# Substitutions in a minibinder against a sigma-70 region 4 domain protein

The target is the RNA polymerase sigma-70 region 4 domain-containing protein of Lachnospiraceae bacterium KM106-2.

Target sequence: MDSITKVENEKKKEFLLRYRIATRKIESLEEQRESLIRTMRSAKAVRYSDMPHGNKQSDLSDYIVKLDEMINAITNTLAVKIQLQLEIEGNIVNMEDGLECDILRKHYIELKSFEEIAEELQYTYRHIIRMHSSALEHFKINGSC

Starting binder sequence: SDEEKAEAFAELLEKMEIEELAELAQAIKIALNGDDDDEEYEELLSQFSEEQREVVEDFIKLLRERRENQ

Computed backbone of the complex, before any changes:
Amino acid sequence: MDSITKVENEKKKEFLLRYRIATRKIESLEEQRESLIRTMRSAKAVRYSDMPHGNKQSDLSDYIVKLDEMINAITNTLAVKIQLQLEIEGNIVNMEDGLECDILRKHYIELKSFEEIAEELQYTYRHIIRMHSSALEHFKINGSC
Amino acid sequence: SDEEKAEAFAELLEKMEIEELAELAQAIKIALNGDDDDEEYEELLSQFSEEQREVVEDFIKLLRERRENQ
Repeated sequence: MDSITKVENEKKKEFLLRYRIATRKIESLEEQRESLIRTMRSAKAVRYSDMPHGNKQSDLSDYIVKLDEMINAITNTLAVKIQLQLEIEGNIVNMEDGLECDILRKHYIELKSFEEIAEELQYTYRHIIRMHSSALEHFKINGSC
Repeated sequence: SDEEKAEAFAELLEKMEIEELAELAQAIKIALNGDDDDEEYEELLSQFSEEQREVVEDFIKLLRERRENQ
């Protein structure tokens, strides 16, 4: 196998996988947000009692800061995800082979396994793997010069 | 109160889908970092009810106060 082509395909694969990484980070941030809300609701219930508690102003400021930090993290990650999706979709639309386009979109945008793709498109797993390699060779980063 | 405003915003966030969060996040970014693109801000918030919009704008004010005091 041509070692230059293998290196180039790995770089394209790394680029395409960034969308999956951003998507998983957003999912993690959503779970952390839900946990934060539940924690603050539990603390509110405890404050019904006359038990000594931390400074009320400090608790509220901490809650607002954590919500803001979470929204900023979500915002930044969403911006990266949207930019990656636009770039990936824009580069895919220029590809000549429709099956190659379908495989890249299903695997890297829709986040399906190659086995799922094979079942959906009614091809063998081996054929999808071969077509994926061909798709990477034809995929061009930055809109193909 | 500020506490009630923060809780209302958290409740709104809990019910939002990711696409709505993306639009909300962009609107907050515009409100906090620039004041000159009212058209984009209004378009992003047009999908919210009047009640929801008030909740969002109240939270933006809380954020501004925190930034000014730091």

All structures and binding changes described here are computational predictions, not experimental observations.

## 1. A6L and A10N

In the binder's first helix, Ala6 rests against target Tyr63 and Ala10 against target Ile37. If A6L and A10N are engineered into this binder, the target is predicted to find it a far tighter partner. Leu6 reaches target Met40, Tyr63 and Ile64, while Asn10 keeps the Ile37 contact and hydrogen-bonds to Tyr63. Binder Phe9 and Leu13 also gain target Leu67. Fuller packing and the hydrogen bond may both contribute. This design becomes the incumbent, the best so far.

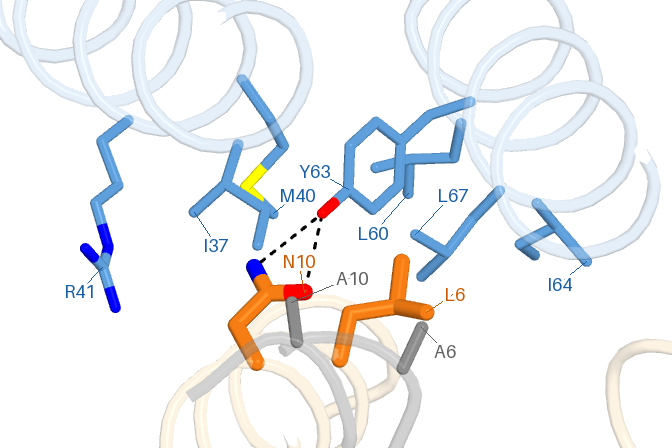
A6L and A10N near target Ile37, Met40, Tyr63 and Ile64, with old side chains gray, new ones orange and target residues blue. These views use one predicted model apiece and draw its polar contacts as dashes; only those that persist from model to model count as bonds in the text.

## 2. E3Y and R66Y

Binder Glu3 forms salt bridges with target Arg47 and Lys56 and touches Leu60. Arg66, in the fourth helix, hydrogen-bonds to target Ser61 and contacts Ile64. Introducing E3Y and R66Y leaves predicted affinity about unchanged. Tyr3 lies against target Met40, Lys44, Arg47 and Leu60, and Tyr66 hydrogen-bonds to Gln57 instead of Ser61. Added packing may merely offset the lost salt bridges. The incumbent stands.

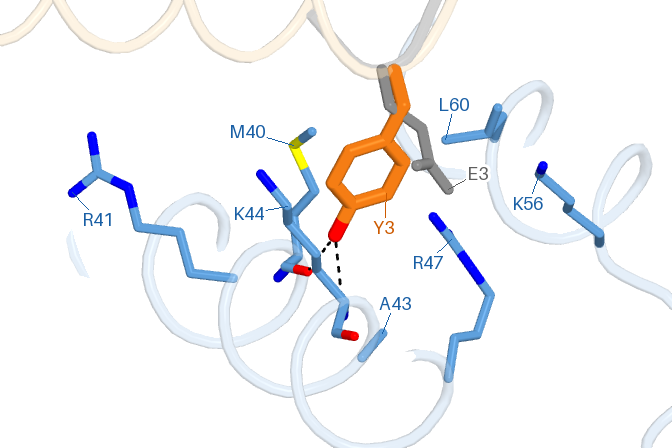
E3Y beside target Met40, Lys44, Arg47, Lys56 and Leu60.

## 3. F9P and L13F

Binder Phe9 and Leu13, a helical turn apart, both cover target Leu67 and Ile71. The F9P/L13F form performs far worse than the incumbent in the model, and no reliable complex emerges. Proline probably disrupts the first helix, and phenylalanine may crowd position 13.

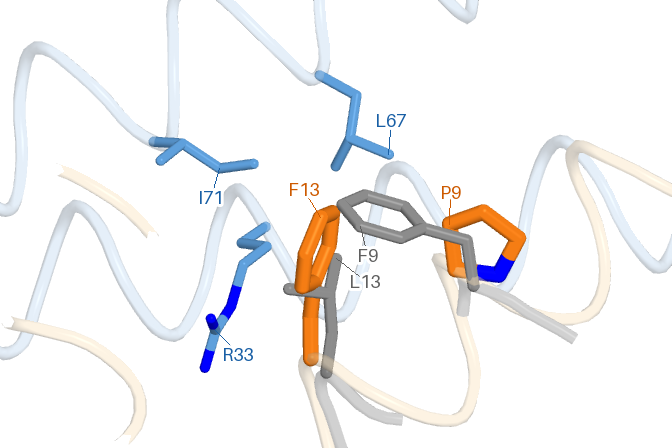
F9P and L13F, overlaid on the earlier pose, with target Arg33, Leu67 and Ile71.

## 4. E14W and A25H

Binder Glu14 pairs with target Arg41, and Ala25, in the second helix, sits against target Thr75. Once E14W and A25H are introduced, the predicted interaction weakens sharply. The binder's placement becomes uncertain. Tryptophan cannot preserve the salt bridge, and histidine may be too large for the space beside Thr75.

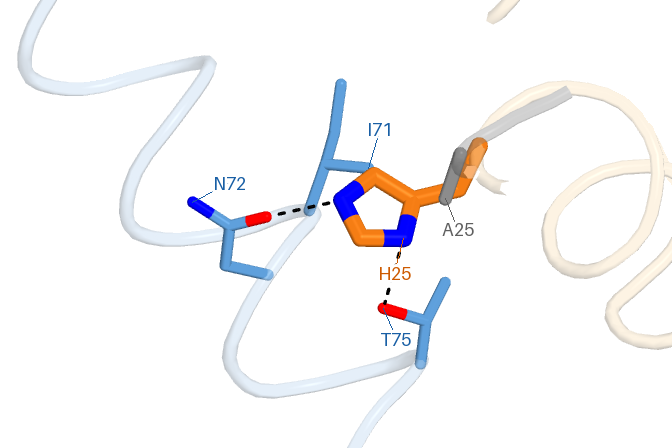
A25H near target Ile71, Asn72 and Thr75.

## 5. L6E and I18T

Binder Leu6 contacts target Met40, Tyr63 and Ile64, while Ile18, in the second helix, meets target Ile74 and Leu78. With L6E and I18T engineered in, the target is expected to find the binder a much looser partner. No dependable binding arrangement results. Both substitutions put polar groups against hydrophobic surfaces, where shedding water is probably costly.

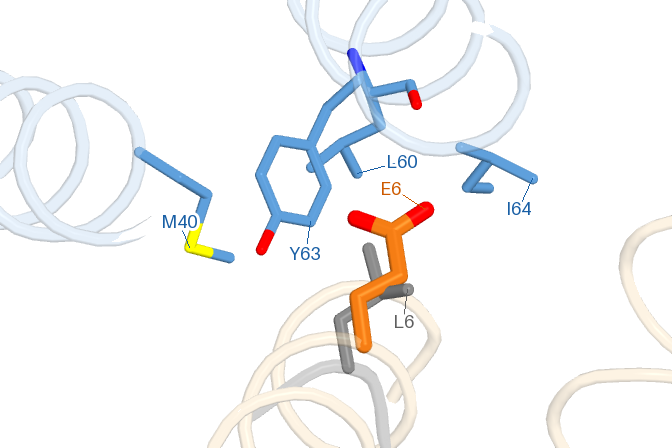
L6E, overlaid on the earlier pose, among target Met40, Leu60, Tyr63 and Ile64.

## 6. E3F and R66V

Binder Glu3 still pairs with target Arg47 and Lys56, and Arg66 still hydrogen-bonds to target Ser61. Introducing E3F and R66V increases predicted affinity. Phe3 nestles against target Met40, Lys44 and Leu60, Val66 contacts Ser61 and Ile64, and binder Leu6 gains Leu60. Nonpolar packing appears to outweigh the lost polar interactions, although neither substitution can be credited alone. This design is the new incumbent.

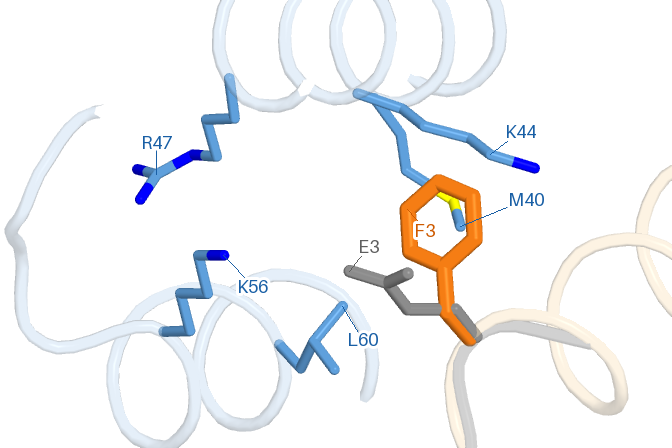
E3F beside target Met40, Lys44, Arg47, Lys56 and Leu60.

## 7. L13V and L21R

Binder Leu13 touches target Leu67 and Ile71, and Leu21, in the second helix, touches target Ile71 and Ile74. Against the target, the L13V/L21R form is computed to perform far worse than the incumbent. The model cannot place it with confidence. Valine may fall short of the hydrophobic patch, while arginine brings a charge into it.

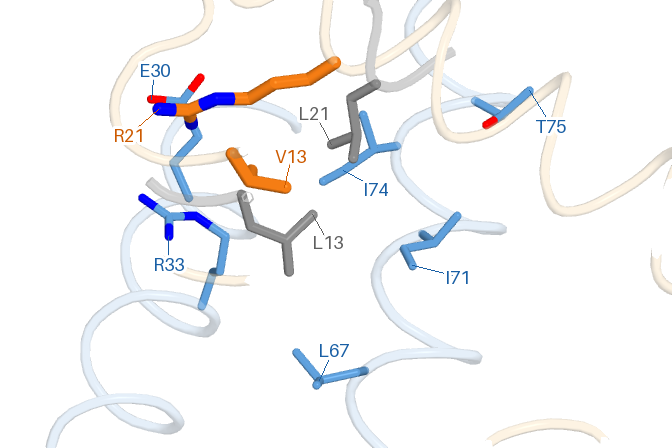
L13V and L21R with target Arg33, Leu67, Ile71 and Ile74.

## 8. L6K and E14Q

Binder Leu6 sits among target Met40, Leu60, Tyr63 and Ile64, and Glu14 pairs with target Arg41. Once L6K and E14Q are introduced, the modelled interaction weakens greatly, leaving no convincing complex. Lysine, like glutamate earlier, probably suits the nonpolar pocket poorly, and glutamine lacks the charge that complements Arg41.

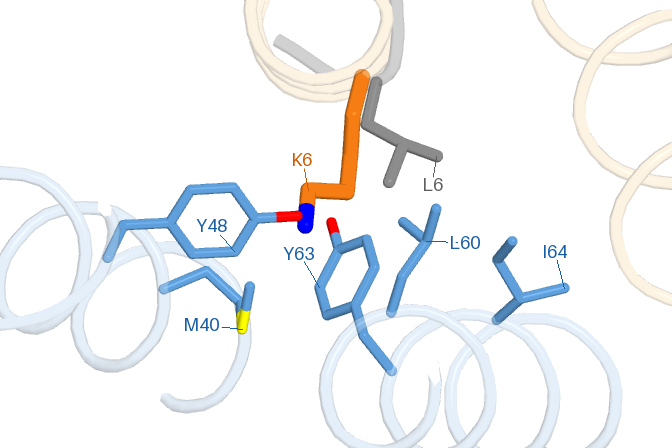
L6K among target Met40, Leu60, Tyr63 and Ile64.

## 9. E14Y and A22L

Binder Glu14 forms a salt bridge with target Arg41, and Ala22, in the second helix, touches target Thr75. If E14Y and A22L are engineered in, the target is predicted to find the binder a looser partner. Tyr14 leans on target Ile37, and Leu22 spans Thr75 and Leu78. Binder Glu11 takes over Arg41, while Glu7 switches from Arg41 to target Lys44. The extra packing apparently fails to compensate for the rearranged charge pairs.

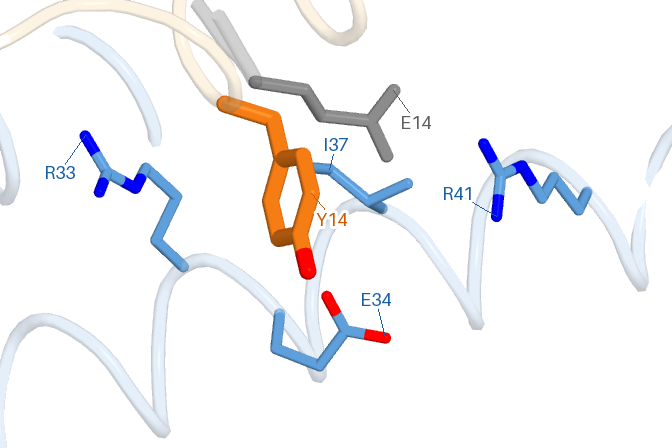
E14Y near target Arg33, Ile37 and Arg41.

## 10. E14K and L63A

Binder Glu14 pairs with target Arg41, and Leu63, in the fourth helix, lies against target Ile64 and Asp68. Introducing E14K and L63A greatly decreases predicted affinity, and the binding geometry is left unresolved. Lysine likely repels Arg41, while alanine removes most of a side chain that fills the interface.

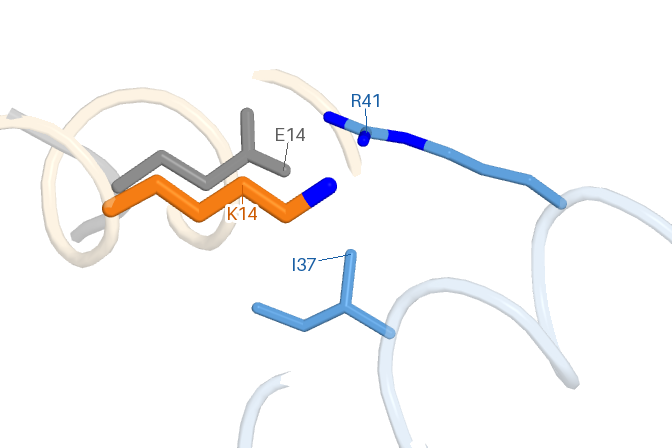
E14K, overlaid on the earlier pose, with target Ile37 and Arg41.

## 11. L6Y and E7D

Binder Leu6 occupies the pocket formed by target Met40, Leu60, Tyr63 and Ile64. Neighboring Glu7 rests against target Arg41 in a salt bridge. The L6Y/E7D form is predicted to perform much worse than the incumbent, with no trustworthy placement. Tyrosine may overfill the pocket, and the shorter aspartate may meet Arg41 less favorably.

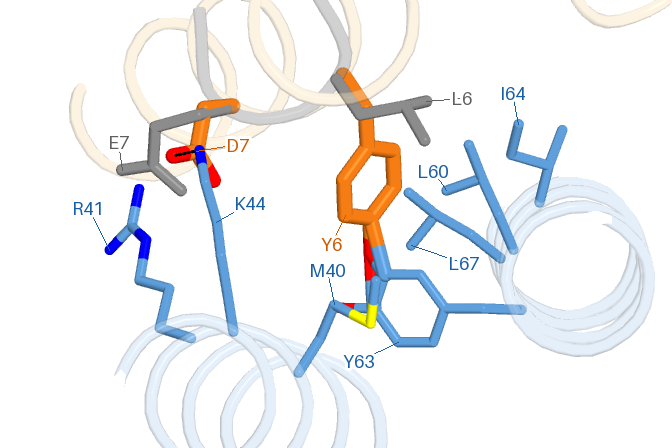
L6Y and E7D with target Met40, Arg41, Leu60, Tyr63 and Ile64.

## 12. F3Y and R67K

Binder Phe3 contacts target Met40, Lys44 and Leu60, and Arg67, in the fourth helix, pairs with target Asp68. Once F3Y and R67K are introduced, the predicted interaction persists essentially unaltered. Tyr3 keeps Met40 and Lys44 but loses Leu60, and Lys67 only grazes Asp68. Either aromatic ring seems acceptable at position 3, and the Asp68 salt bridge appears dispensable. The incumbent is retained.

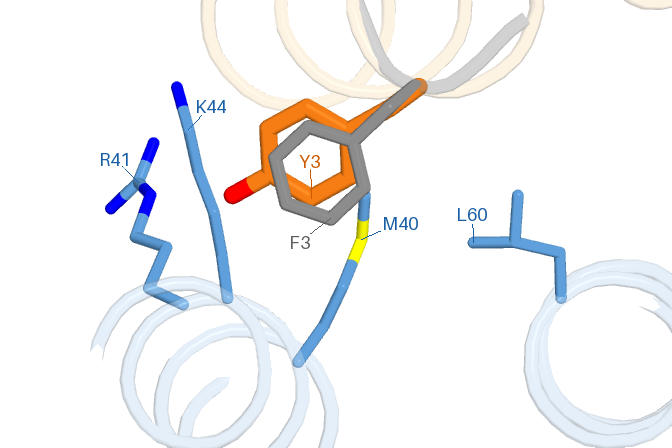
F3Y beside target Met40, Lys44 and Leu60.

## 13. L6F and I28V

Binder Leu6 contacts target Met40, Leu60, Tyr63 and Ile64, whereas Ile28, in the second helix, only brushes target Asp68. With L6F and I28V engineered in, the target should find the binder a far looser partner, according to the model. Phe6 keeps those contacts and adds Leu67, and Val28 remains marginal. However, binder Asn10 loses its hydrogen bond to Tyr63, and Ile18 loses target Ile74. The larger ring may shift the binder enough to spoil its fit elsewhere.

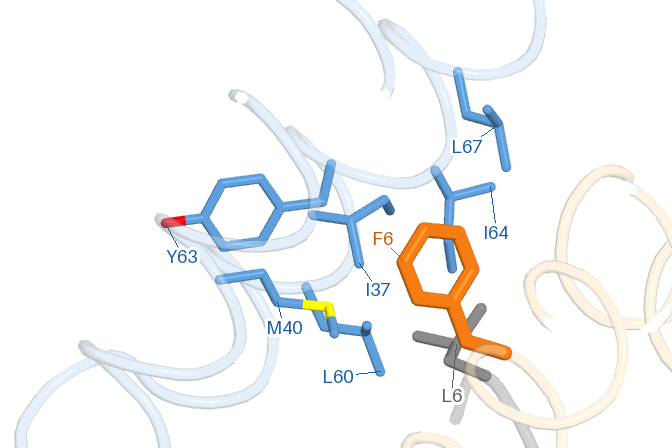
L6F among target Met40, Leu60, Tyr63, Ile64 and Leu67.

## 14. K29R and F59Y

Binder Lys29, in the second helix, skims target Asn72 and Asn76, and Phe59, in the fourth, contacts target Ile64 and Leu67. Introducing K29R and F59Y increases predicted affinity. Arg29 only grazes Asn72, Tyr59 retains just Leu67, and target Thr75 now meets binder Leu21 instead of Ala22. These contacts do not readily explain the gain. The design becomes the incumbent.

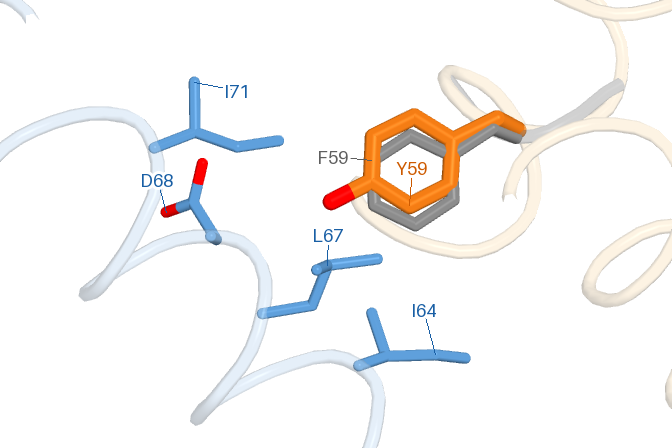
F59Y near target Ile64, Leu67, Asp68 and Ile71.

## 15. F3I and E7K

Binder Phe3 lies against target Met40, Lys44 and Leu60, and Glu7 pairs with target Arg41. Against the target, the F3I/E7K form is computed to perform far worse than the incumbent. Ile3 touches target Tyr48 instead, and Lys7 contacts Met40 with no salt bridge. Losing the ring's packing and placing a positive charge near Arg41 are both plausible causes.

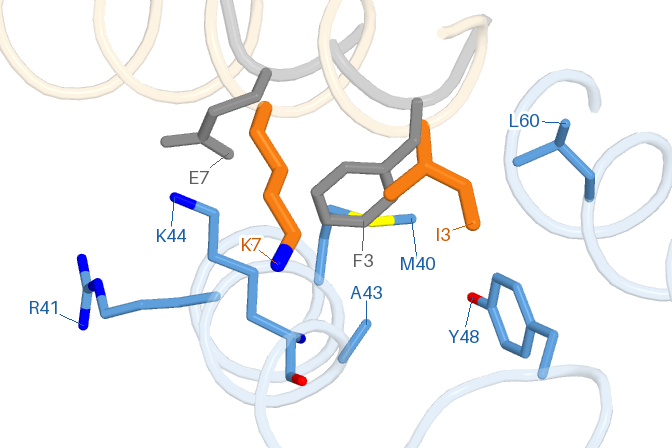
F3I and E7K with target Met40, Arg41, Lys44, Tyr48 and Leu60.

## 16. R29L and L62I

Binder Arg29 makes only glancing contact with target Asn72, as does Leu62, in the fourth helix, with target Ile64. Once R29L and L62I are introduced, the predicted interaction weakens markedly. Leu29 has no consistent target contact, and Ile62 stays peripheral. Binder Leu21 loses target Thr75 and Tyr59 loses Leu67, although binder Arg67 regains its salt bridge to Asp68. The effect may be indirect, through altered packing of the binder's helices.

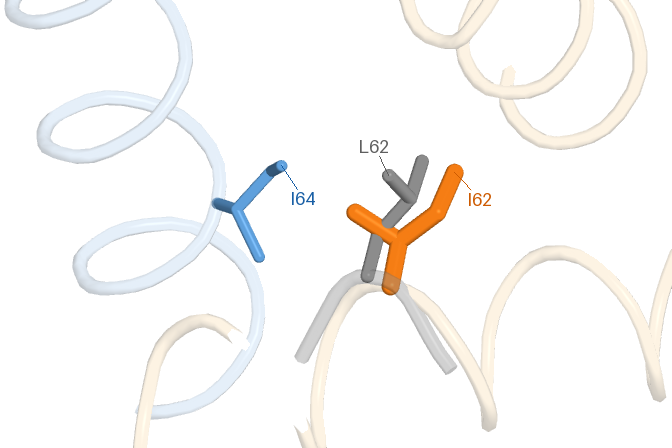
L62I beside target Ile64.

## 17. E7D and E14K

Binder Glu7 and Glu14 both form salt bridges with target Arg41. If E7D and E14K are engineered in, the target is predicted to find the binder a much looser partner. Asp7 keeps its salt bridge and binder Glu11 adds another, but Lys14 sits close to Arg41. Repulsion between these positive charges is a likely cause, though the aspartate's effect is not isolated.

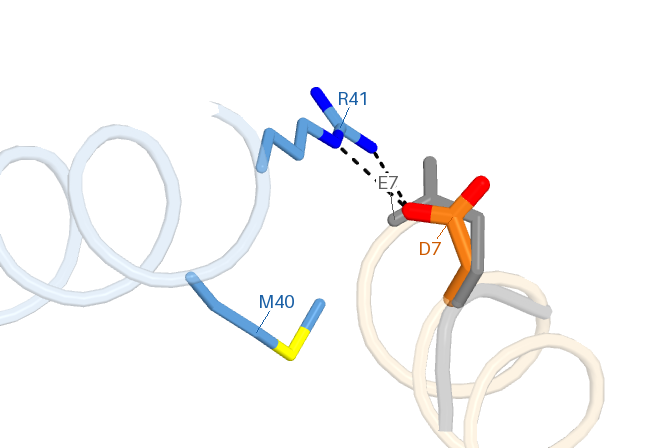
E7D near target Met40 and Arg41.

## The best design and what the target favors

Design 14 is the best overall, carrying E3F, A6L, A10N, K29R, F59Y and R66V. Its interface is modelled with confidence, and it is predicted to bind far better than the starting binder.

Final binder sequence: SDFEKLEAFNELLEKMEIEELAELAQAIRIALNGDDDDEEYEELLSQFSEEQREVVEDYIKLLREVRENQ

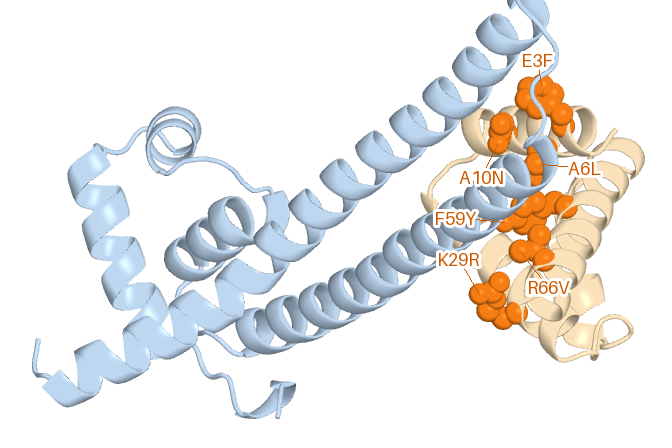
The whole final complex, with the target pale blue, the binder pale orange and side chains that differ from the start as orange spheres.

Because substitutions come in pairs, preferences at individual positions are inferences. In the binder's first helix, the predictions favor an aromatic ring at position 3 against target Met40 and Lys44, and leucine at 6 against Met40, Leu60 and Ile64. They also favor Asn10, hydrogen-bonded to target Tyr63, and glutamates at 7 and 14 facing Arg41.

Binder Phe9, Leu13, Ile18 and Leu21 supply hydrophobic cover for the target's Leu67, Ile71, Ile74 and Leu78, with the small Ala25 against Thr75. Binder Tyr59, Leu63 and Val66 complete the interface around target Ile64 and Leu67. Peripheral Arg29 and Leu62 seem worth keeping too.

The predictions disfavor charged or aromatic residues at binder position 6, proline within the first helix, polar or shortened side chains along the hydrophobic face, and any replacement of Glu7 or Glu14, particularly a positive charge facing target Arg41.